# Mutational analysis of a minibinder against a PepSY-like protein

The target was a beta-lactamase-inhibitor-like, PepSY-like protein from Bacteroidota, or possibly one domain of it.

Target sequence: MKTILALAFTFLVLPCFGQQKYEREYRIKSGAVPQKAARFINEVFNQTTIHWYGEESLTGTTIEAKLKSGGKRYSIEFDLSGKIQDVEIQRRFNQIPAQTRKTLSEGLNQKFDRFSVVKTQLQWTASQDDLKTAILTDKLPSSVQIRYELILKARKNRSANYYEVLCEQNGAIVSIHQLVQRNTNNLIY

Starting binder sequence: MSELERLREAIENASGSDGDEDEKASLEEFIEYLMNDKQQSMSEEERKELFRLYDSFFDKFWGR

This is the structural model for those sequences.
């Protein structure tokens, strides 16, 4: 019966017990960075200051490089072995394509009474070679998955909270997670 | 005057939810600039103040 399978993938998330995101971010010295991660950064970015962070969450620990290059602010995430997980590039919300913003805003307005976007990031996921190509050239390989990650403050039923929202390139919402309010570095770069 | 002090004053002087839509957009743009471009050079206390100021802004324009 296809109905049972559909219910497993389409259940409503209850607002009171929606998944919350907990993350703890801390500075680390370059000597504690996996060689594979440091090598990727050094091969792709030239003569730039790199700020390295560890990020601890309920699902594990990752390593993040934050840097500015070519007028763009990058956040590049690696696992503990130094394998790249994604590349994120800061954007302003009004720099997202207009149709994407429209579709995303329609979805957000169905969920919240009001919202205000605090931070927007373009997110690339792909193989290391494709991510390297995407950073070094103006040509984005077709295998690169594009999503947008937002931090917003939003009100529903007189309660206002911070949320992390992930959407597809077309603006369709993938996930909404309420952020833990006591996190100092986890909400914003 | 620091950028955080400028933000605080701008929020305090703003008309609120019955004010100019350009005023709201201008403040939101300034906050987005601070959040994205200046946070890395801020102390932890300055970052906490930035979020407190944003909360104040949100309450003034959308919190009712």
């Amino acid at each position: 019966m296809k109905t049972i399978l559909a219910l497993a993938f389409t259940f409503l998330v209850l607002p009171c017990f929606g998944q919350q995101k907990y993350e703890r971010e801390y500075r680390i010295k370059s000597g504690a960075v996996p060689q594979k991660a440091a090598r990727f950064i050094n091969e792709v970015f030239n003569q730039t200051t790199i700020h390295w962070y560890g990020e601890e969450s309920l699902t594990g620990t990752t390593i993040e490089a934050k840097l500015k290059s070519g007028g763009k602010r990058y956040s590049i995430e690696f696992d503990l072995s130094g394998k790249i997980q994604d590349v994120e590039i800061q954007r302003r919300f009004n720099q997202i394509p207009a149709q994407t913003r429209k579709t995303l805003s329609e979805g957000l307005n169905q969920k919240f009474d009001r919202f205000s976007v605090v931070k927007t990031q373009l997110q690339w996921t792909a193989s290391q070679d494709d991510l390297k190509t995407a950073i070094l050239t103006d040509k984005l390989p077709s295998s690169v998955q594009i999503r947008y990650e937002l931090i917003l403050k939003a009100r529903k039923n007189r309660s206002a909270n911070y949320y992390e929202v992930l959407c597809e390139q077309n603006g369709a919402i993938v996930s909404i997670h309420q952020l833990v309010q006591r996190n100092t570095n986890n909400l914003i770069y | 005057m620091s950028e955080l002090e400028r933000l605080r004053e701008a929020i305090e002087n703003a008309s609120g939810s019955d004010g100019d839509e350009d005023e709201k957009a201008s403040l939101e743009e300034f906050i987005e600039y601070l959040m994205n471009d200046k946070q890395q050079s801020m102390s932890e206390e300055e970052r906490k103040e930035l979020f407190r100021l944003y909360d104040s802004f949100f309450d003034k324009f959308w919190g009712r």

All structures and binding outcomes described here were predicted by a model, not measured.

## 1. Met35 and Gln39

In the binder's second helix, methionine 35 was mutated to arginine and glutamine 39 to alanine. Met35 had rested against target Val118, and Gln39 against target Ile188.

The pair ranked worse than the starting sequence, which remained the working design. The model could not place the variant with confidence. A charge beside nonpolar Val118 may have been unfavorable, or alanine may have left Ile188 uncovered, but the two effects were not separated.

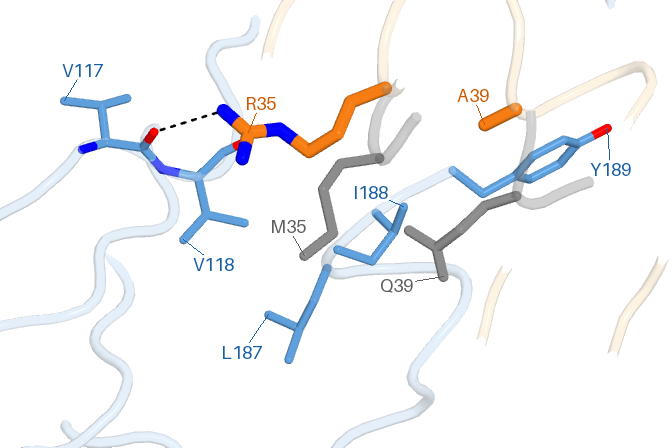
Methionine 35 to arginine and glutamine 39 to alanine, with old side chains in gray, new ones in orange, and target residues, including Val118 and Ile188, in blue. Dashes in these pictures mark polar contacts in a single prediction; the description keeps to bonds found in a majority of the models.

## 2. Glu29

Glutamate 29, a second-helix residue that only grazed target Arg92, was changed to aspartate.

The mutation was predicted to be harmless but brought no gain, and it was not kept. Asp29 made a similarly marginal contact with target Asn94, suggesting that the length of the acid mattered little at this peripheral position.

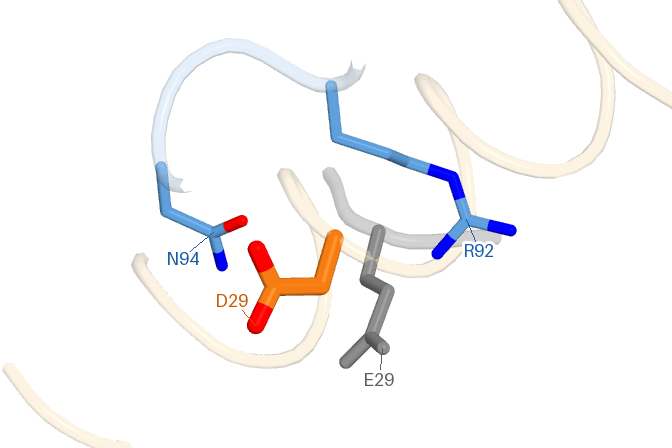
Glutamate 29 to aspartate, with target Arg92 and Asn94.

## 3. Phe51

In the binder's third helix, phenylalanine 51 was mutated to tyrosine. Its ring had lain against target Tyr162, Leu187 and Ile188.

The variant ranked about level with the working design, which was retained. Tyr51 kept only the Tyr162 contact, and binder Gln40 lost its hydrogen bond to target Arg73. An aromatic ring against Tyr162 may have been sufficient here.

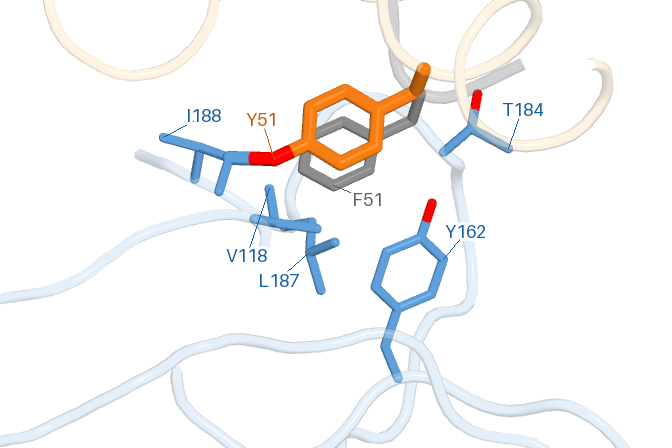
Phenylalanine 51 to tyrosine, with target Tyr162, Leu187 and Ile188.

## 4. Glu32 and Phe58

This step combined glutamate 32 to lysine with phenylalanine 58 to tyrosine. Glu32, in the second helix, had touched target Arg92 and hydrogen-bonded to the backbone of Phe93. Phe58, in the third, had sat among target Ser116, Lys153, Ala154, Arg155 and Ala160.

By the model, the variant was far less likely to bind, and it was discarded. No reliable complex emerged. Lysine may have been repelled by Arg92, and the tyrosine hydroxyl may have fitted poorly, although neither could be blamed individually.

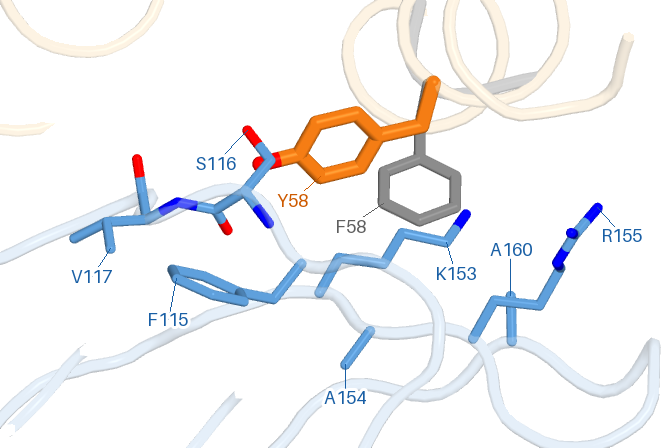
Phenylalanine 58 to tyrosine, overlaid on the earlier design's pose, with target Ser116, Lys153, Arg155 and Ala160.

## 5. Asp37

Aspartate 37, in the second helix, was mutated to tryptophan. It had formed salt bridges with target Arg73 and Arg92, and its backbone had hydrogen-bonded to Arg73.

The mutation was predicted to be harmful and was dropped. The binder's placement became uncertain, plausibly because a bulky, neutral ring could not replace a carboxylate paired with arginines.

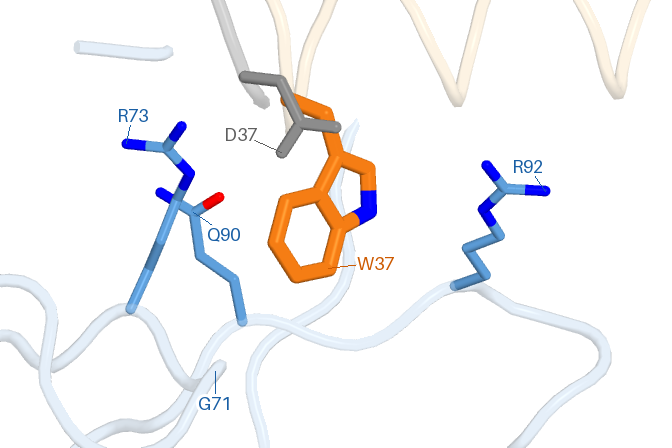
Aspartate 37 to tryptophan, with target Arg73, Gln90 and Arg92.

## 6. Asn36 and Phe58

Asparagine 36 was changed to aspartate, and phenylalanine 58 to leucine. Asn36, in the second helix, had contacted target Gln90, while Phe58 had covered target Ser116, Lys153 to Arg155, and Ala160.

Weaker binding was predicted, so the working design stayed as it was. The model found no dependable arrangement for the pair. Leucine may have filled the ring's site incompletely, but an effect of the added charge could not be excluded.

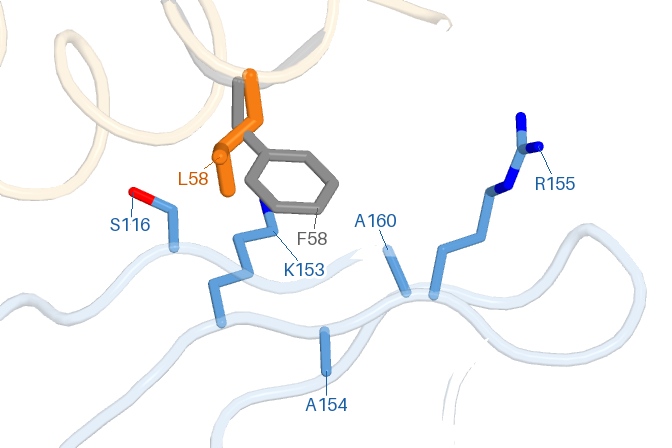
Phenylalanine 58 to leucine, overlaid on the earlier design's pose, with target Ser116, Lys153 and Arg155.

## 7. Trp62

Near the end of the third helix, tryptophan 62 was mutated to phenylalanine. It had leaned on target Arg114 and Ser116, with a hydrogen bond from its backbone to target Arg155.

The variant was predicted to bind far more tightly and became the working design. Phe62 preserved those interactions and also reached target Phe115. The smaller ring probably settled more closely against this strand, although the added contact alone hardly explained so large a gain.

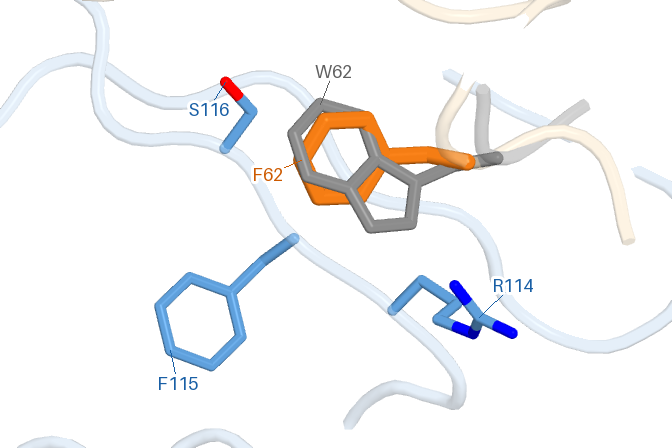
Tryptophan 62 to phenylalanine, with target Arg114, Phe115 and Ser116.

## 8. Tyr54

Tyrosine 54, in the third helix, was changed to tryptophan. It had hydrogen-bonded to both the backbone and side chain of target Ser116, while its ring met target Val118, Lys153 and Tyr162.

This variant ranked worse and was set aside. Trp54 retained the ring contacts and added target Leu152, but the bonds to Ser116 disappeared. Extra packing apparently did not compensate for the missing hydroxyl.

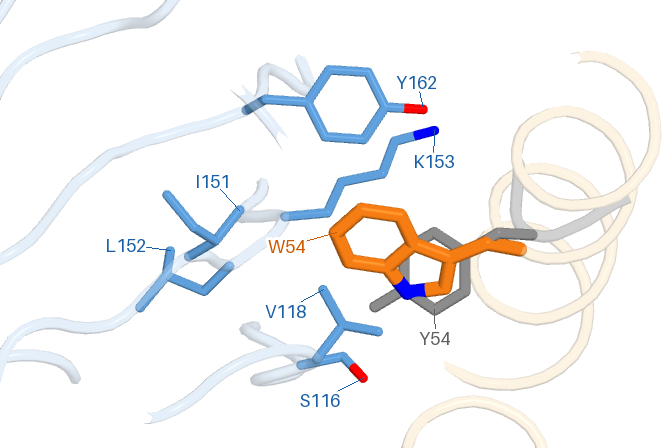
Tyrosine 54 to tryptophan, with target Ser116, Val118, Leu152, Lys153 and Tyr162.

## 9. Phe58

Phenylalanine 58 was mutated to tryptophan. In the working design it touched target Phe115, Ser116, Lys153, Ala154 and Arg155.

The mutation was predicted to destabilize the complex severely and was rejected. Trp58 kept these neighbors and added target Arg114 and Ala160. Elsewhere, binder Glu29 gained a hydrogen bond to target Asn94, and binder Asn36 and Phe51 reached target Lys119 and Thr184, respectively. These gains did not explain the result, though the larger ring may have shifted the binder into a poorer fit.

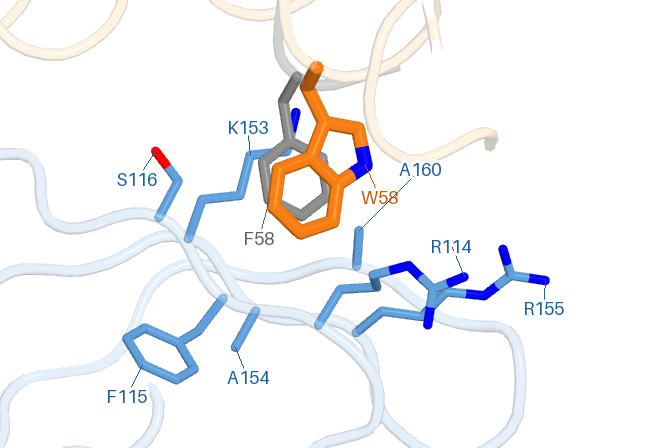
Phenylalanine 58 to tryptophan, with target Arg114, Ser116, Lys153, Arg155 and Ala160.

## 10. Met35

Methionine 35, which lay against target Val118, was changed to valine.

The model predicted the mutation to be helpful, and it joined Phe62 in the working design. Val35 contacted both Val118 and Lys119 of the target. A compact, nonpolar side chain may have fitted against this strand more readily than a long, flexible one.

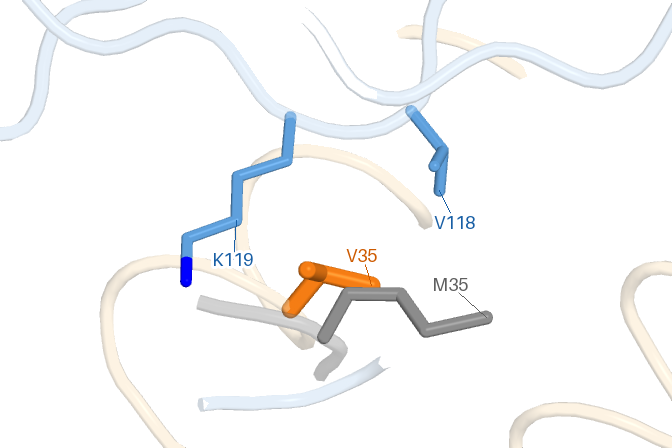
Methionine 35 to valine, with target Val118 and Lys119.

## 11. Tyr54

Tyrosine 54 was mutated to isoleucine. The tyrosine had been hydrogen-bonded to target Ser116 and nestled among that residue, Val118, Lys153 and Tyr162.

Predicted binding was far weaker, and the mutation was not adopted. Ile54 touched only Val118 and Tyr162. Binder Glu32 gained a hydrogen bond to target Thr120, and binder Arg47 left target Ile188. Target Arg114 gained contact with binder Phe58 and was no longer near the like charge of binder Lys24. As with tryptophan, losing the bonds to Ser116 was a likely cause, perhaps compounded by losing the ring.

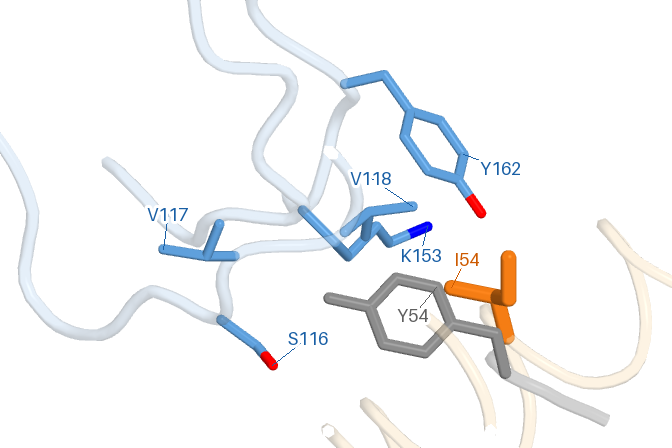
Tyrosine 54 to isoleucine, with target Ser116, Val118, Lys153 and Tyr162.

## 12. Tyr54 and Phe58

This step paired tyrosine 54 to histidine with phenylalanine 58 to glycine. The original rings, one helical turn apart, had both contacted target Ser116 and Lys153, with Tyr54 supplying hydrogen bonds to the serine.

The variant ranked far worse and was abandoned. Its binding mode could not be assigned confidently. Histidine probably fell short of the tyrosine's reach, while glycine removed a ring and may have weakened the helix. Their separate contributions remained unknown.

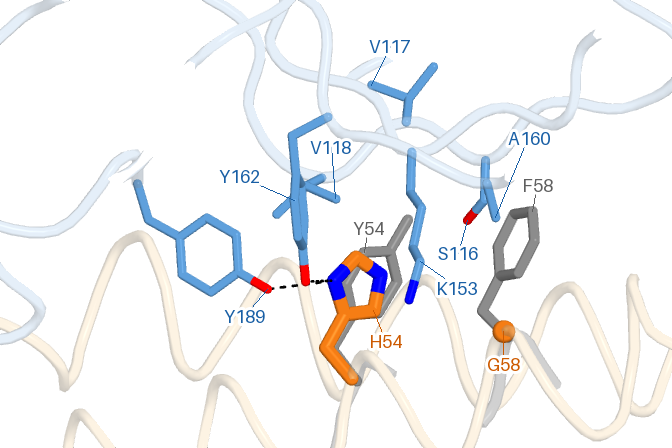
Tyrosine 54 to histidine and phenylalanine 58 to glycine, with target Ser116, Lys153, Ala160 and Tyr162.

## 13. Val35 and Phe57

Valine 35 was changed to glutamate, and phenylalanine 57 to isoleucine. Val35 had contacted target Val118 and Lys119, whereas Phe57, in the third helix, had only brushed target Ser116.

Together the mutations were predicted to be very harmful, and neither was kept. No trustworthy pose was obtained. As in step 1, a charge may have been unsuitable beside Val118, but losing Phe57 could also have disturbed the binder's own packing.

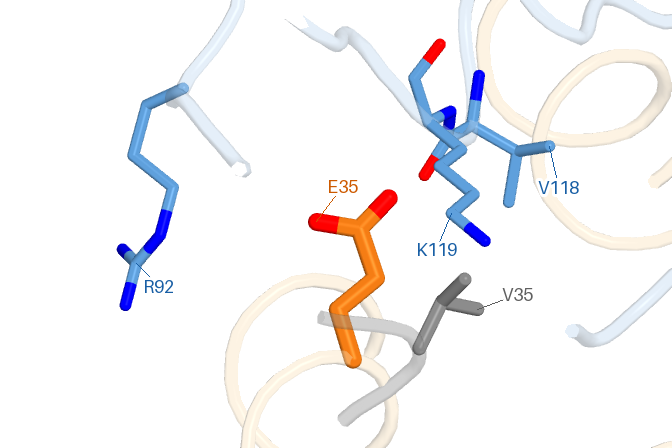
Valine 35 to glutamate, overlaid on the earlier design's pose, with target Arg92, Val118 and Lys119.

## 14. Ile31

Isoleucine 31, a second-helix residue in slight contact with target Val118, was mutated to tyrosine.

The model judged this variant much less likely to bind, and Ile31 was retained. Tyr31 pressed against Val118, binder Val35 exchanged that contact for target Ile188, and binder Arg47 lost contact with Ile188. The bulky ring may have crowded the interface.

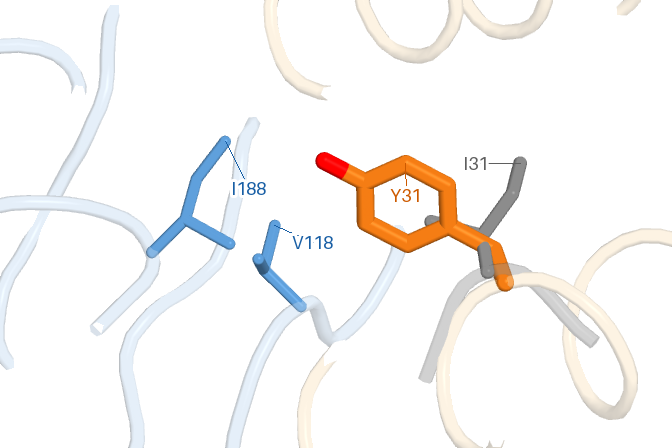
Isoleucine 31 to tyrosine, with target Val118 and Ile188.

## 15. Arg47 and Asp55

In the third helix, arginine 47 was changed to glutamate and aspartate 55 to phenylalanine. Arg47 had touched target Ile188. Asp55 had formed a salt bridge with target Lys153 and a hydrogen bond with target Tyr162.

The pair was predicted to destabilize the complex greatly and was not carried forward. The model did not settle on a pose. Phenylalanine could make neither of the aspartate's polar interactions, a plausible cause, though the charge reversal at position 47 may have contributed.

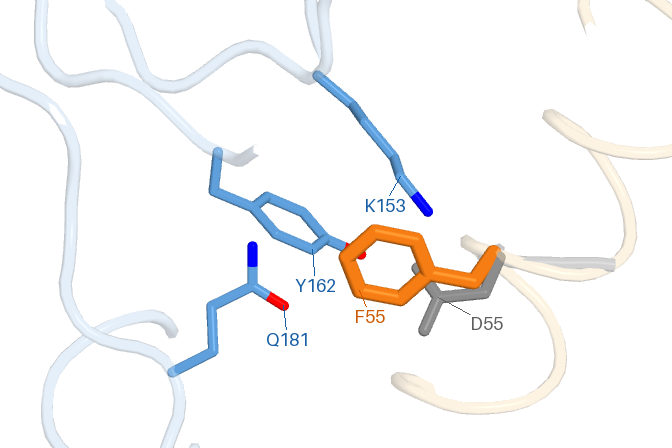
Aspartate 55 to phenylalanine, overlaid on the earlier design's pose, with target Lys153, Tyr162 and Gln181.

## 16. Gln39 and Gln40

In the second helix, glutamine 39 was mutated to tyrosine and glutamine 40 to glutamate. Gln39 had contacted target Ile188 and hydrogen-bonded to its backbone, and Gln40 had rested on target Tyr189.

The variant ranked better and became the working design. Glu40 formed a salt bridge with target Lys66, while Tyr39 only skimmed the target loop from Asn185 to Ile188. Binder Val35 and Arg47 lost their respective contacts with target Val118 and Ile188. The new charge pair may have outweighed these losses, but neither mutation was tested alone.

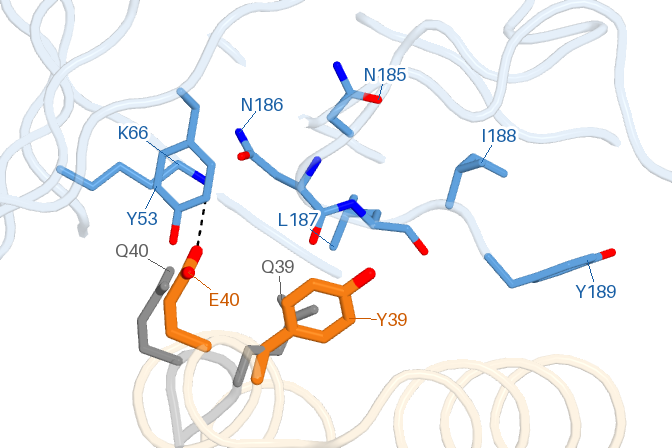
Glutamine 39 to tyrosine and glutamine 40 to glutamate, with target Lys66 and Asn185 to Tyr189.

## Final design and target preferences

The best design came from step 16 and ranked far better than the start, with a confidently predicted interface. It carried methionine 35 to valine, glutamine 39 to tyrosine, glutamine 40 to glutamate and tryptophan 62 to phenylalanine.

Final binder sequence: MSELERLREAIENASGSDGDEDEKASLEEFIEYLVNDKYESMSEEERKELFRLYDSFFDKFFGR

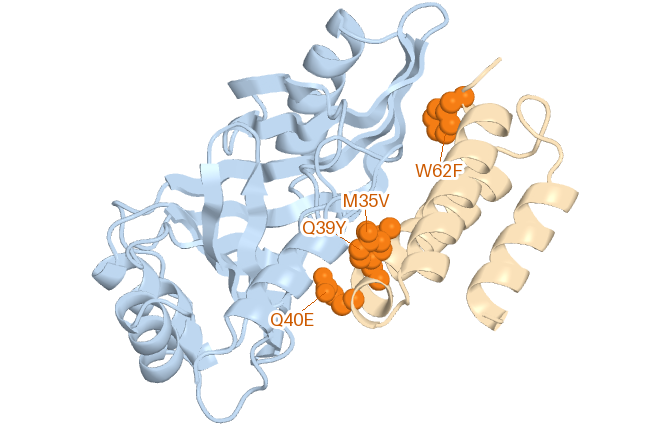
The final complex, with the target in pale blue, the binder in pale orange, and side chains that differ from the start as orange spheres.

The predictions favored a row of suitably sized aromatic residues on the binder's third helix. Tyr54 supplied a hydroxyl for target Ser116, Phe58 covered target Lys153 to Arg155, and Phe62 lay along target Arg114 to Ser116. Tryptophan ranked below the smaller ring at each of these positions, even where it touched more of the target. Binder position 51 accepted phenylalanine or tyrosine.

Around these rings, the favored designs met the target's basic residues with acids: binder Glu32 near Arg92, Asp37 with Arg73 and Arg92, Asp55 with Lys153, and Glu40 with Lys66. Of these, only Asp37 was tested alone. Near target Val118 and Lys119, the model preferred modest nonpolar side chains, namely binder Ile31 and Val35. The predictions argued against added bulk at binder positions 31 and 58 and against replacing Tyr54 or Asp37. Less certainly, they also disfavored shrinking Phe58, removing the other paired acids, or placing a charge at position 35.